Engineer: An arginine on one strand of AlpA, a phage transcriptional regulator from Pseudomonadota, lies against both the backbone and the side chains of a nanobody's CDR3 loop.

The target is: MQVISTISPAQPTHQAERPALPETGFVRQKLLLRFIPFSKSTLWRRVNAGGFPAPIRLSRGITVWRAEDVRRWIAEQN

The starting nanobody, numbered sequentially rather than by an antibody scheme, is: QVQLQESGGGLVQAGGSLRLSCAASGGTISEMPMGWFRQAPGKEREFVAASSGLRGSTYYADSVRGRFTISRDNAKNTVYLEMNSLKPEDTAVYYCAADIRGGFLSVLESDYQFWGQGTQVTVSS

Predicted structure:
Amino acid sequence: MQVISTISPAQPTHQAERPALPETGFVRQKLLLRFIPFSKSTLWRRVNAGGFPAPIRLSRGITVWRAEDVRRWIAEQN
Amino acid sequence: QVQLQESGGGLVQAGGSLRLSCAASGGTISEMPMGWFRQAPGKEREFVAASSGLRGSTYYADSVRGRFTISRDNAKNTVYLEMNSLKPEDTAVYYCAADIRGGFLSVLESDYQFWGQGTQVTVSS
């Protein structure tokens, strides 16, 4: 007996199942800290000392990191 | 205080190249975020490019990404803007700016405390 439930592919959805660090574009501090093992205070200490990529202020109240810079920094930590 | 002086502007044909220099005196800029801005006739000043001092991170306005390169020579206390594939739309007075508070690249001119007087770039068809 053939089960008639279709296993046809679901239509693509636009809902992300979970955030990921994009290959390009920008991330804010909250998302960044999910990928980097820093407290907020450690993040800023490293930024100010040149040990982490500098963020970019795109407008008042919007400060972001380039995903490419973060990925490059991660790759350098071997 | 830090004083900035741009140079290297001039008249150039479309498709040509030009390198602007921003020499600093009265303070060392090697650790400061530095920016280039431009103002075309009748328009507001707009962001072009920025460089952090400590790691050399860069950021570019969409209109110039891929054509312009910001760089530094810390021994000369100088920041450059190399402009390639110039278009008539790039015609403007170009300003160099420094952020002594540090820590950020910024597209906002209000985040920069020291400014040069500007150098004219004119791109003819």
């Amino acid at each position: 007996m053939q089960v008639i439930s279709t296993i046809s592919p679901a239509q693509p959805t636009h809902q992300a199942e979970r955030p990921a660090l994009p290959e390009t574009g920008f991330v804010r501090q909250k998302l960044l800290l999910r990928f980097i093992p820093f407290s907020k205070s450690t993040l800023w200490r490293r930024v100010n000392a040149g040990g982490f990529p500098a963020p970019i202020r795109l407008s008042r109240g919007i400060t972001v990191w380039r995903a490419e810079d973060v990925r490059r920094w991660i790759a350098e930590q071997n | 205080q830090v004083q900035l002086q741009e140079s290297g502007g001039g008249l150039v044909q479309a498709g040509g190249s030009l390198r602007l220099s921003c020499a600093a005196s009265g303070g060392t800029i090697s650790e400061m975020p530095m920016g280039w801005f431009r103002q075309a006739p009748g328009k507001e000043r707009e962001f072009v490019a920025a460089s952090s001092g400590l790691r050399g991170s860069t950021y570019y306005a969409d209109s110039v990404r891929g054509r312009f390169t910001i760089s530094r020579d810390n021994a000369k206390n100088t920041v450059y803007l190399e402009m390639n594939s110039l278009k008539p739309e790039d015609t403007a007075v170009y300003y160099c700016a420094a952020d002594i508070r540090g820590g950020f690249l910024s597209v906002l001119e209000s985040d920069y405390q020291f400014w040069g007087q500007g150098t004219q770039v004119t791109v003819s068809s």

How do they meet?

Analyst: That arginine is the target's Arg57. CDR3 runs along its strand, while CDR2 reaches the target's Phe26, Gly50 to Pro53, Arg66 and Glu76. All structures and binding effects here are model predictions, with no experiment behind them.

Engineer: The binder's Leu108 packs against the target's Arg57, Ser59 and Arg60. What does Leu108Gln do?

Analyst: Predicted binding is weaker. Glutamine keeps only the contact with Ser59, probably because its polar tip is a poorer partner than leucine for the carbon stems of the arginines.

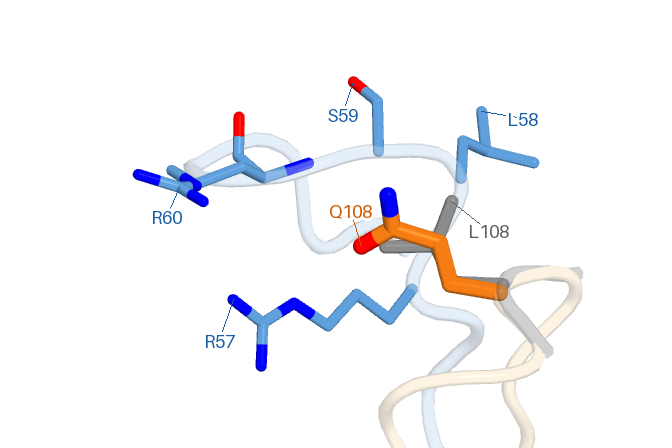
Leu108Gln beside the target's Arg57 to Arg60, with the old side chain gray, the new one orange and target residues blue. These views use one predicted model apiece and draw its polar contacts as dashes; a bond that most other predictions lack is treated as absent in the text.

Engineer: The binder's Ser106 only grazes the target's Arg57. How does Ser106Phe fare?

Analyst: It underperforms badly in silico, and no reliable pose emerges. Its neighbors on both sides hydrogen-bond to the target's backbone, so a bulky ring here may disturb that pairing.

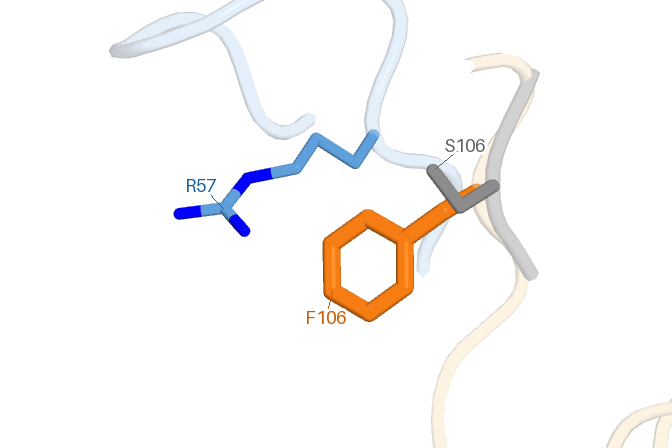
Ser106Phe, laid onto the earlier design's pose, near the target's Arg57.

Engineer: Back at the binder's Leu108, against the target's Arg57, Ser59 and Arg60, what about Leu108Tyr?

Analyst: Computed binding goes down sharply. Tyrosine packs against the target's Arg57, Leu58 and Ser59 but leaves Arg60. Those contacts don't explain so large a drop, though a long, flat ring may fit less well than leucine.

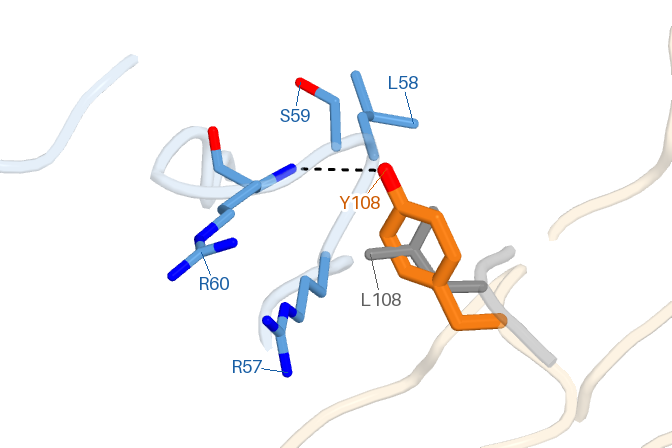
Leu108Tyr with the target's Arg57, Leu58, Ser59 and Arg60.

Engineer: The binder's Leu105 makes backbone hydrogen bonds with the target's Pro55 and Arg57 and rests on Ile56. What happens with Leu105Lys?

Analyst: Predicted binding is far weaker, and the complex cannot be placed with confidence. Lysine has the same backbone groups, so the likely cause is losing leucine's hydrophobic fit against Ile56.

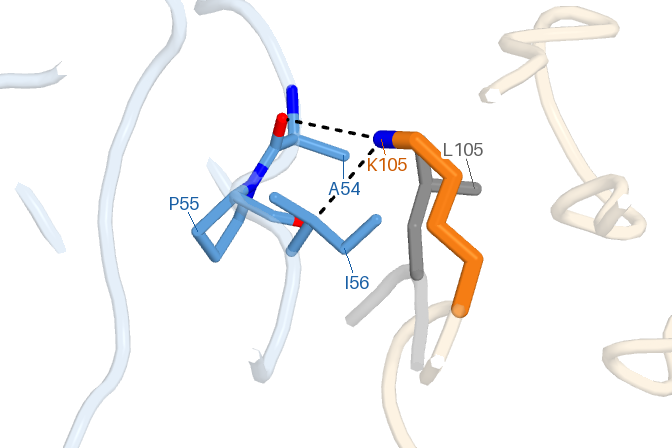
Leu105Lys beside the target's Ala54, Pro55 and Ile56.

Engineer: The binder's Gly103 brushes the target's Val47, Asn48, Ala54 and Pro55. What comes of Gly103Asp?

Analyst: That candidate underperforms in silico. Aspartate skims only Asn48 and Ala54 and finds no charged partner. The loop may need glycine's small size or backbone freedom.

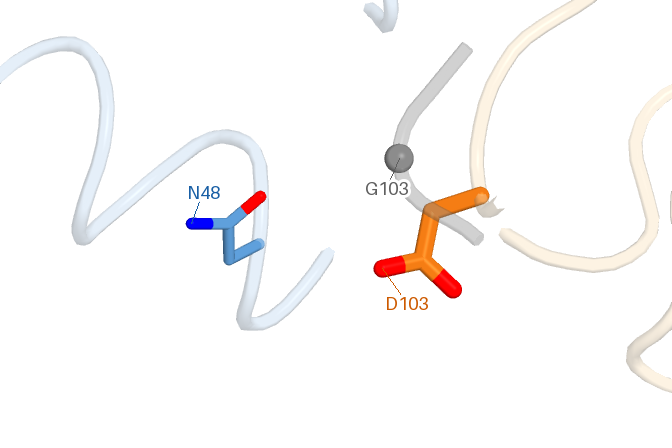
Gly103Asp near the target's Asn48.

Engineer: And Ser106Tyr, where the binder's serine lightly touches the target's Arg57?

Analyst: Computed binding falls steeply, again without a dependable pose. Adding a hydroxyl to the ring doesn't restore what serine offers, which suggests size is the trouble.

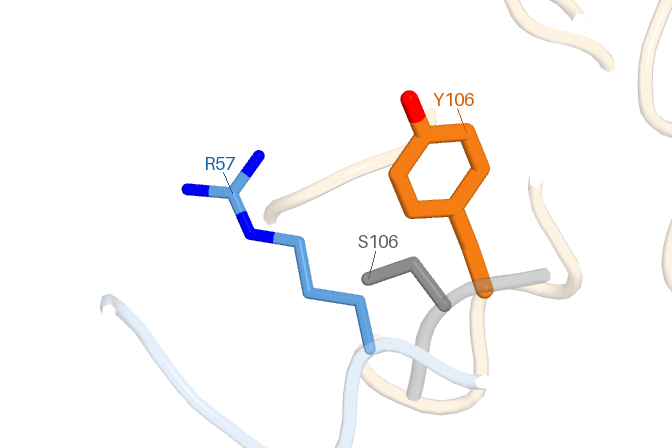
Ser106Tyr near the target's Arg57.

Engineer: Take Leu105Ala in the binder. The leucine lies on the target's Ile56, its backbone paired with Pro55 and Arg57.

Analyst: It underperforms by a wide margin in silico, with no trustworthy pose. Alanine adds neither charge nor bulk, so together with lysine it suggests that leucine's packing is needed to hold the backbone pairing in place.

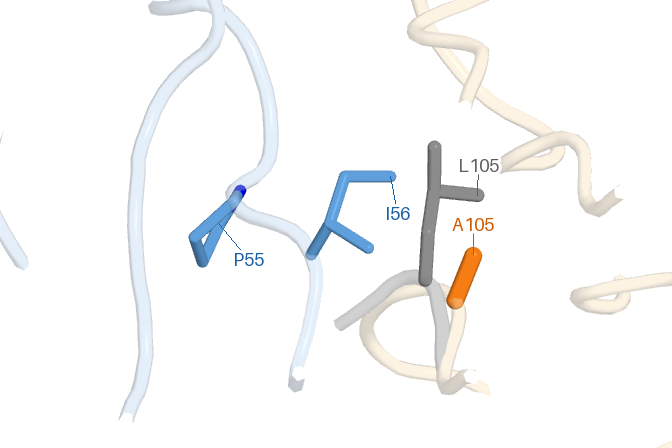
Leu105Ala with the target's Pro55 and Ile56.

Engineer: What does Ser106Gln do to the binder's glancing contact with the target's Arg57?

Analyst: Predicted binding is much weaker, and the pose is again unresolved. Glutamine is polar and flexible, yet fares like the rings. All three are larger than serine, which may be filling a tight space or shaping the loop.

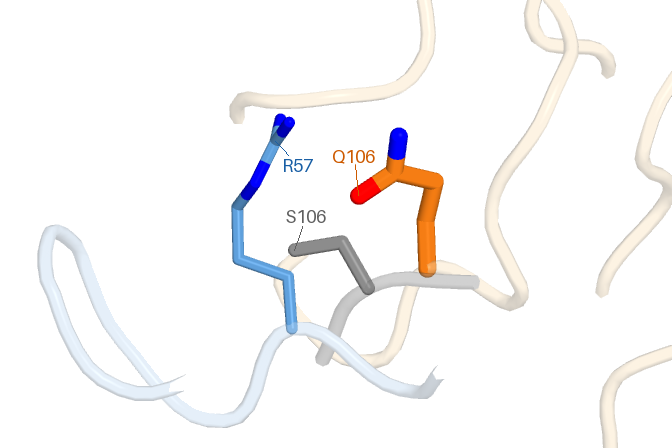
Ser106Gln near the target's Arg57.

Engineer: Leu108Gly removes the binder side chain that lies against the target's Arg57, Ser59 and Arg60. What follows?

Analyst: Computed binding drops a long way. Glycine scarcely reaches Arg57, and the binder's Tyr59 also loses its packing on the target's Leu58. Leucine seems to provide a well-fitted hydrophobic surface that none of the three replacements matches.

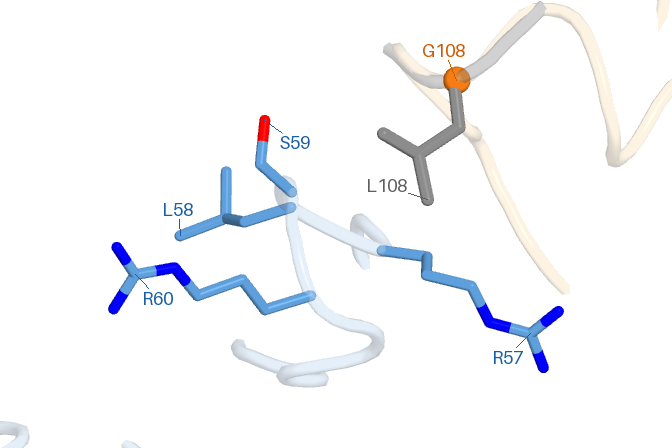
Leu108Gly beside the target's Arg57 to Arg60.

Engineer: In CDR2, the binder's Ser52 makes faint contact with the target's Ala54. How about Ser52Ile?

Analyst: Predicted binding weakens. Isoleucine does pack against Ala54, but the binder's Leu54 leaves the target's Gly50, and the binder's Arg55 loses its salt bridge to the target's Glu76. The added bulk probably shifts the loop, costing more than it gains.

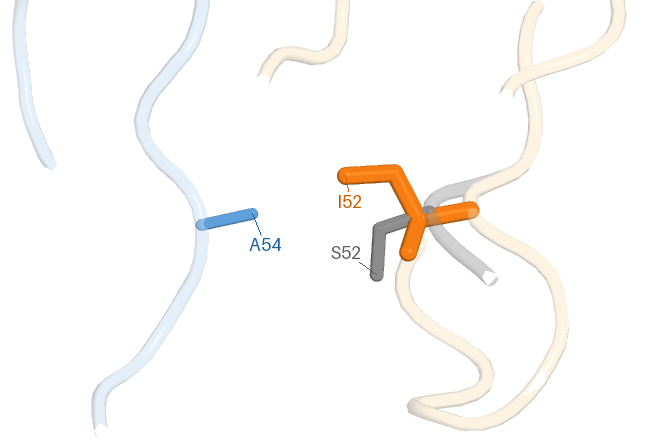
Ser52Ile next to the target's Ala54.

Engineer: The binder's Leu54 rests on the target's Gly50. What is the effect of Leu54Lys?

Analyst: Computed binding is about the same, so the working design keeps leucine. Lysine packs along the target's Ala49 and Gly50 and hydrogen-bonds to the backbone of Asn48. Its carbon chain plausibly stands in for leucine, while the new bond may only repay the cost of shedding water.

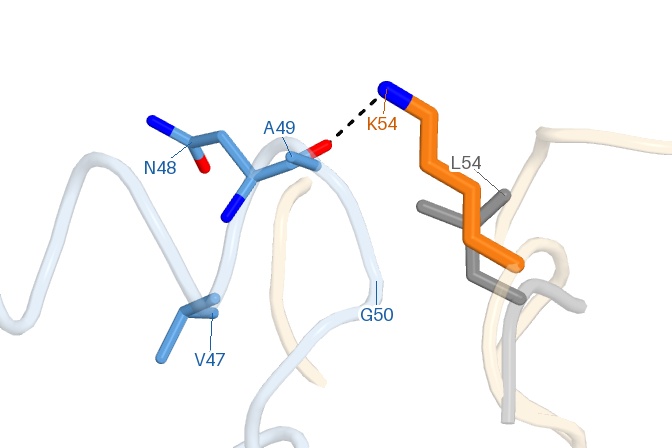
Leu54Lys with the target's Val47, Asn48, Ala49 and Gly50.

Engineer: The binder's Asp111 forms a salt bridge with the target's Arg57. Where does Asp111Gln leave things?

Analyst: It underperforms in silico. Glutamine still hydrogen-bonds to Arg57, but it is neutral and longer, and either difference could matter.

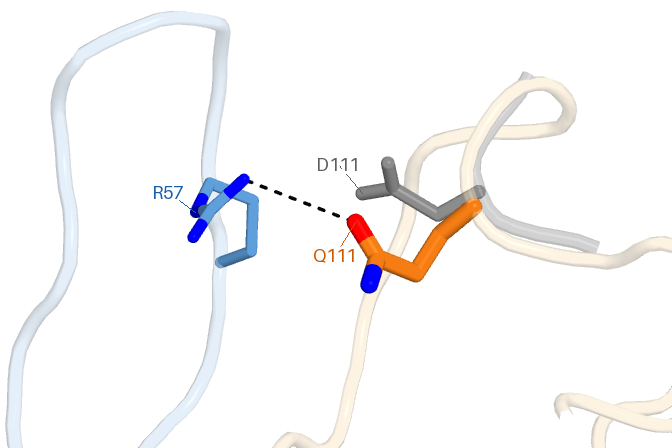
Asp111Gln facing the target's Arg57.

Engineer: And Asp111Glu, at that same salt bridge from the binder to the target's Arg57?

Analyst: Predicted binding is weaker here too, although the salt bridge survives. Charge alone is apparently not enough. Both replacements have an extra carbon, so aspartate's shorter reach probably suits the spacing.

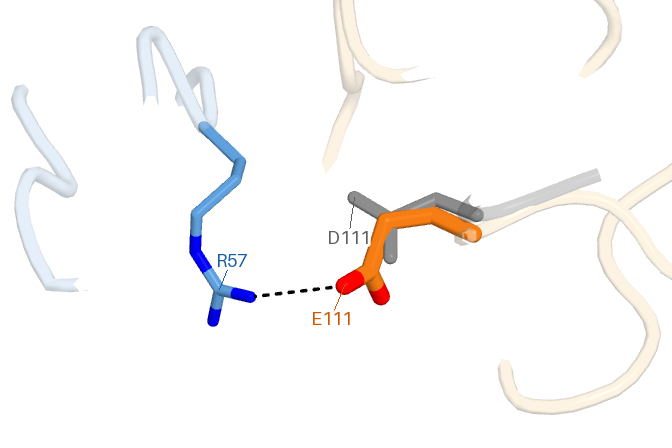
Asp111Glu facing the target's Arg57.

Engineer: What about Leu54Ser, where the binder's leucine covers the target's Gly50?

Analyst: Computed binding goes down. Serine hardly meets Gly50, and the binder's Arg65 now sits near the target's Arg66, bringing like charges together. Since lysine is tolerated, the position seems to need a side chain long enough to lie across the target's loop.

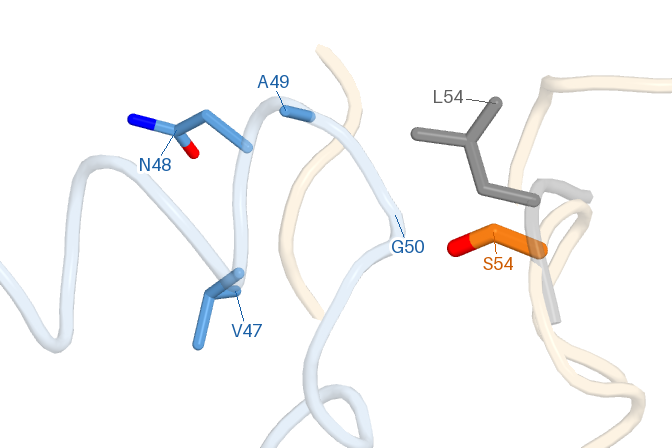
Leu54Ser beside the target's Val47 to Gly50.

Engineer: The binder's Gly103 sits lightly against the target's Val47, Asn48, Ala54 and Pro55. How does Gly103Val compare?

Analyst: The candidate underperforms in silico. Valine only skims the first three, and the binder's Arg65 again approaches the target's Arg66. With both a charged and a hydrophobic replacement falling short, having any side chain may be the problem.

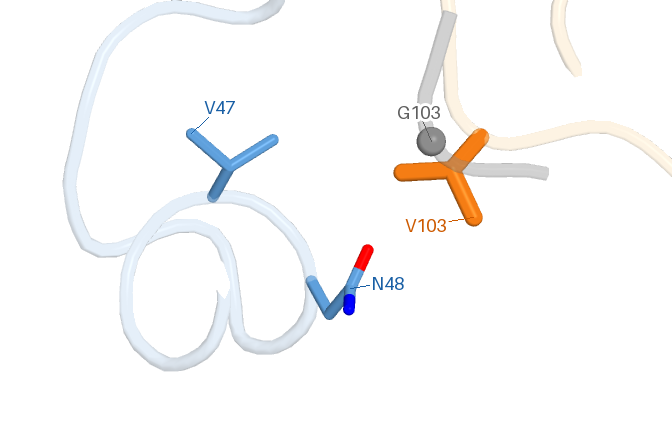
Gly103Val near the target's Val47 and Asn48.

Engineer: The binder's Phe104 packs against the target's Pro55 and Arg57. What does Phe104Ile do?

Analyst: Predicted binding is stronger, and the mutation enters the working design. Isoleucine keeps both contacts and adds the target's Trp44. Its compact, branched shape probably settles into this hydrophobic patch better than a ring, and its preference for an extended backbone may help the neighboring strand pairing.

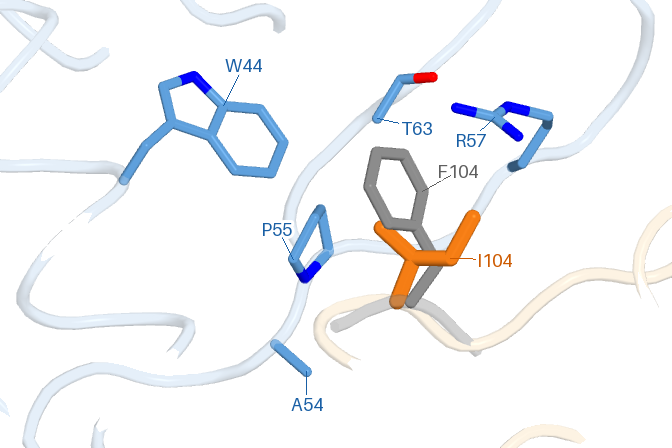
Phe104Ile among the target's Trp44, Ala54, Pro55, Arg57 and Thr63.

Engineer: The binder's Ser57 just brushes the target's Ala54 and Asp69. With Ile104 in place, what does Ser57Glu do?

Analyst: It outperforms the working design in silico and is carried forward. Glutamate packs against the target's Pro53, perhaps using its longer carbon stem to reach the ring. It forms no salt bridge, so the contacts don't show whether its charge helps.

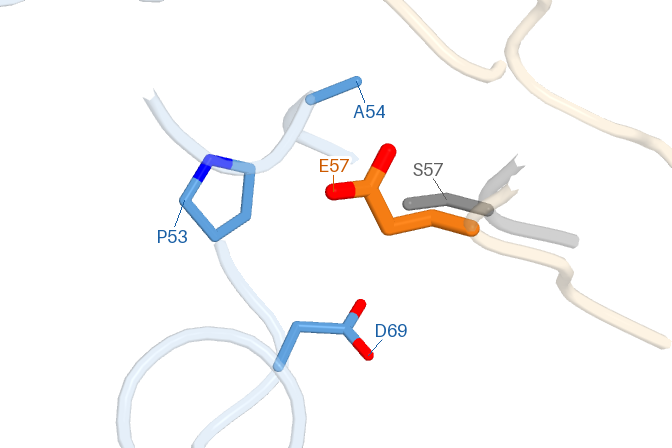
Ser57Glu with the target's Pro53, Ala54 and Asp69.

Engineer: Which design comes out best overall?

Analyst: The one carrying Phe104Ile and Ser57Glu. Its predicted binding is stronger than the starting nanobody's, and its modelled interface is moderately confident.

Its sequence is: QVQLQESGGGLVQAGGSLRLSCAASGGTISEMPMGWFRQAPGKEREFVAASSGLRGETYYADSVRGRFTISRDNAKNTVYLEMNSLKPEDTAVYYCAADIRGGILSVLESDYQFWGQGTQVTVSS

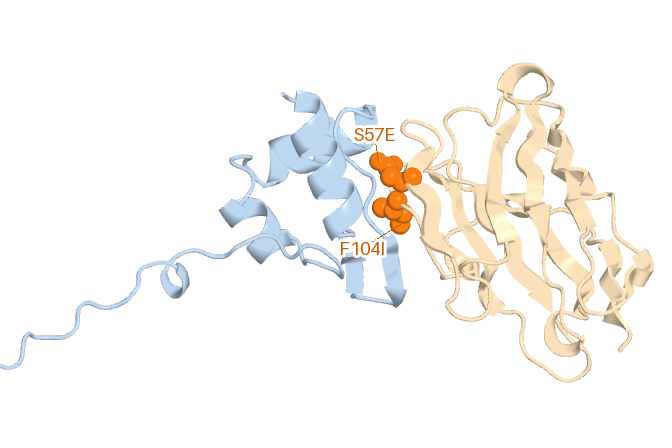
The whole final complex, with the target pale blue, the binder pale orange and the side chains that differ from the start as orange spheres.

Engineer: So what does this target want from a binder?

Analyst: The predictions favor a CDR3 that pairs with the target's backbone at Pro55 and Arg57, through the binder's Leu105 and Val107. Fitted aliphatic side chains support that pairing: Ile104 against the target's Trp44 and Pro55, Leu105 against Ile56, and Leu108 against Arg57 and Ser59. The binder does best with glycine at 103, serine at 106 and a short acidic side chain, Asp111, facing the target's Arg57.

In CDR2, they favor a small residue at 52, leucine or lysine at 54 over the target's Gly50, and glutamate at 57 against the target's Pro53. The binder's Arg55 bridges to the target's Glu76, its Thr58 hydrogen-bonds to the target's Arg66, and its Tyr59 packs on the target's Phe26, Ile56 and Leu58, though no candidate mutates those three binder residues.

The changes to avoid in the binder are enlarging 52, 103 or 106, lengthening 111, shrinking 54, and trading the leucines at 105 and 108 for small, polar or, at 108, aromatic residues. An added contact is worth little if the surrounding ones are lost.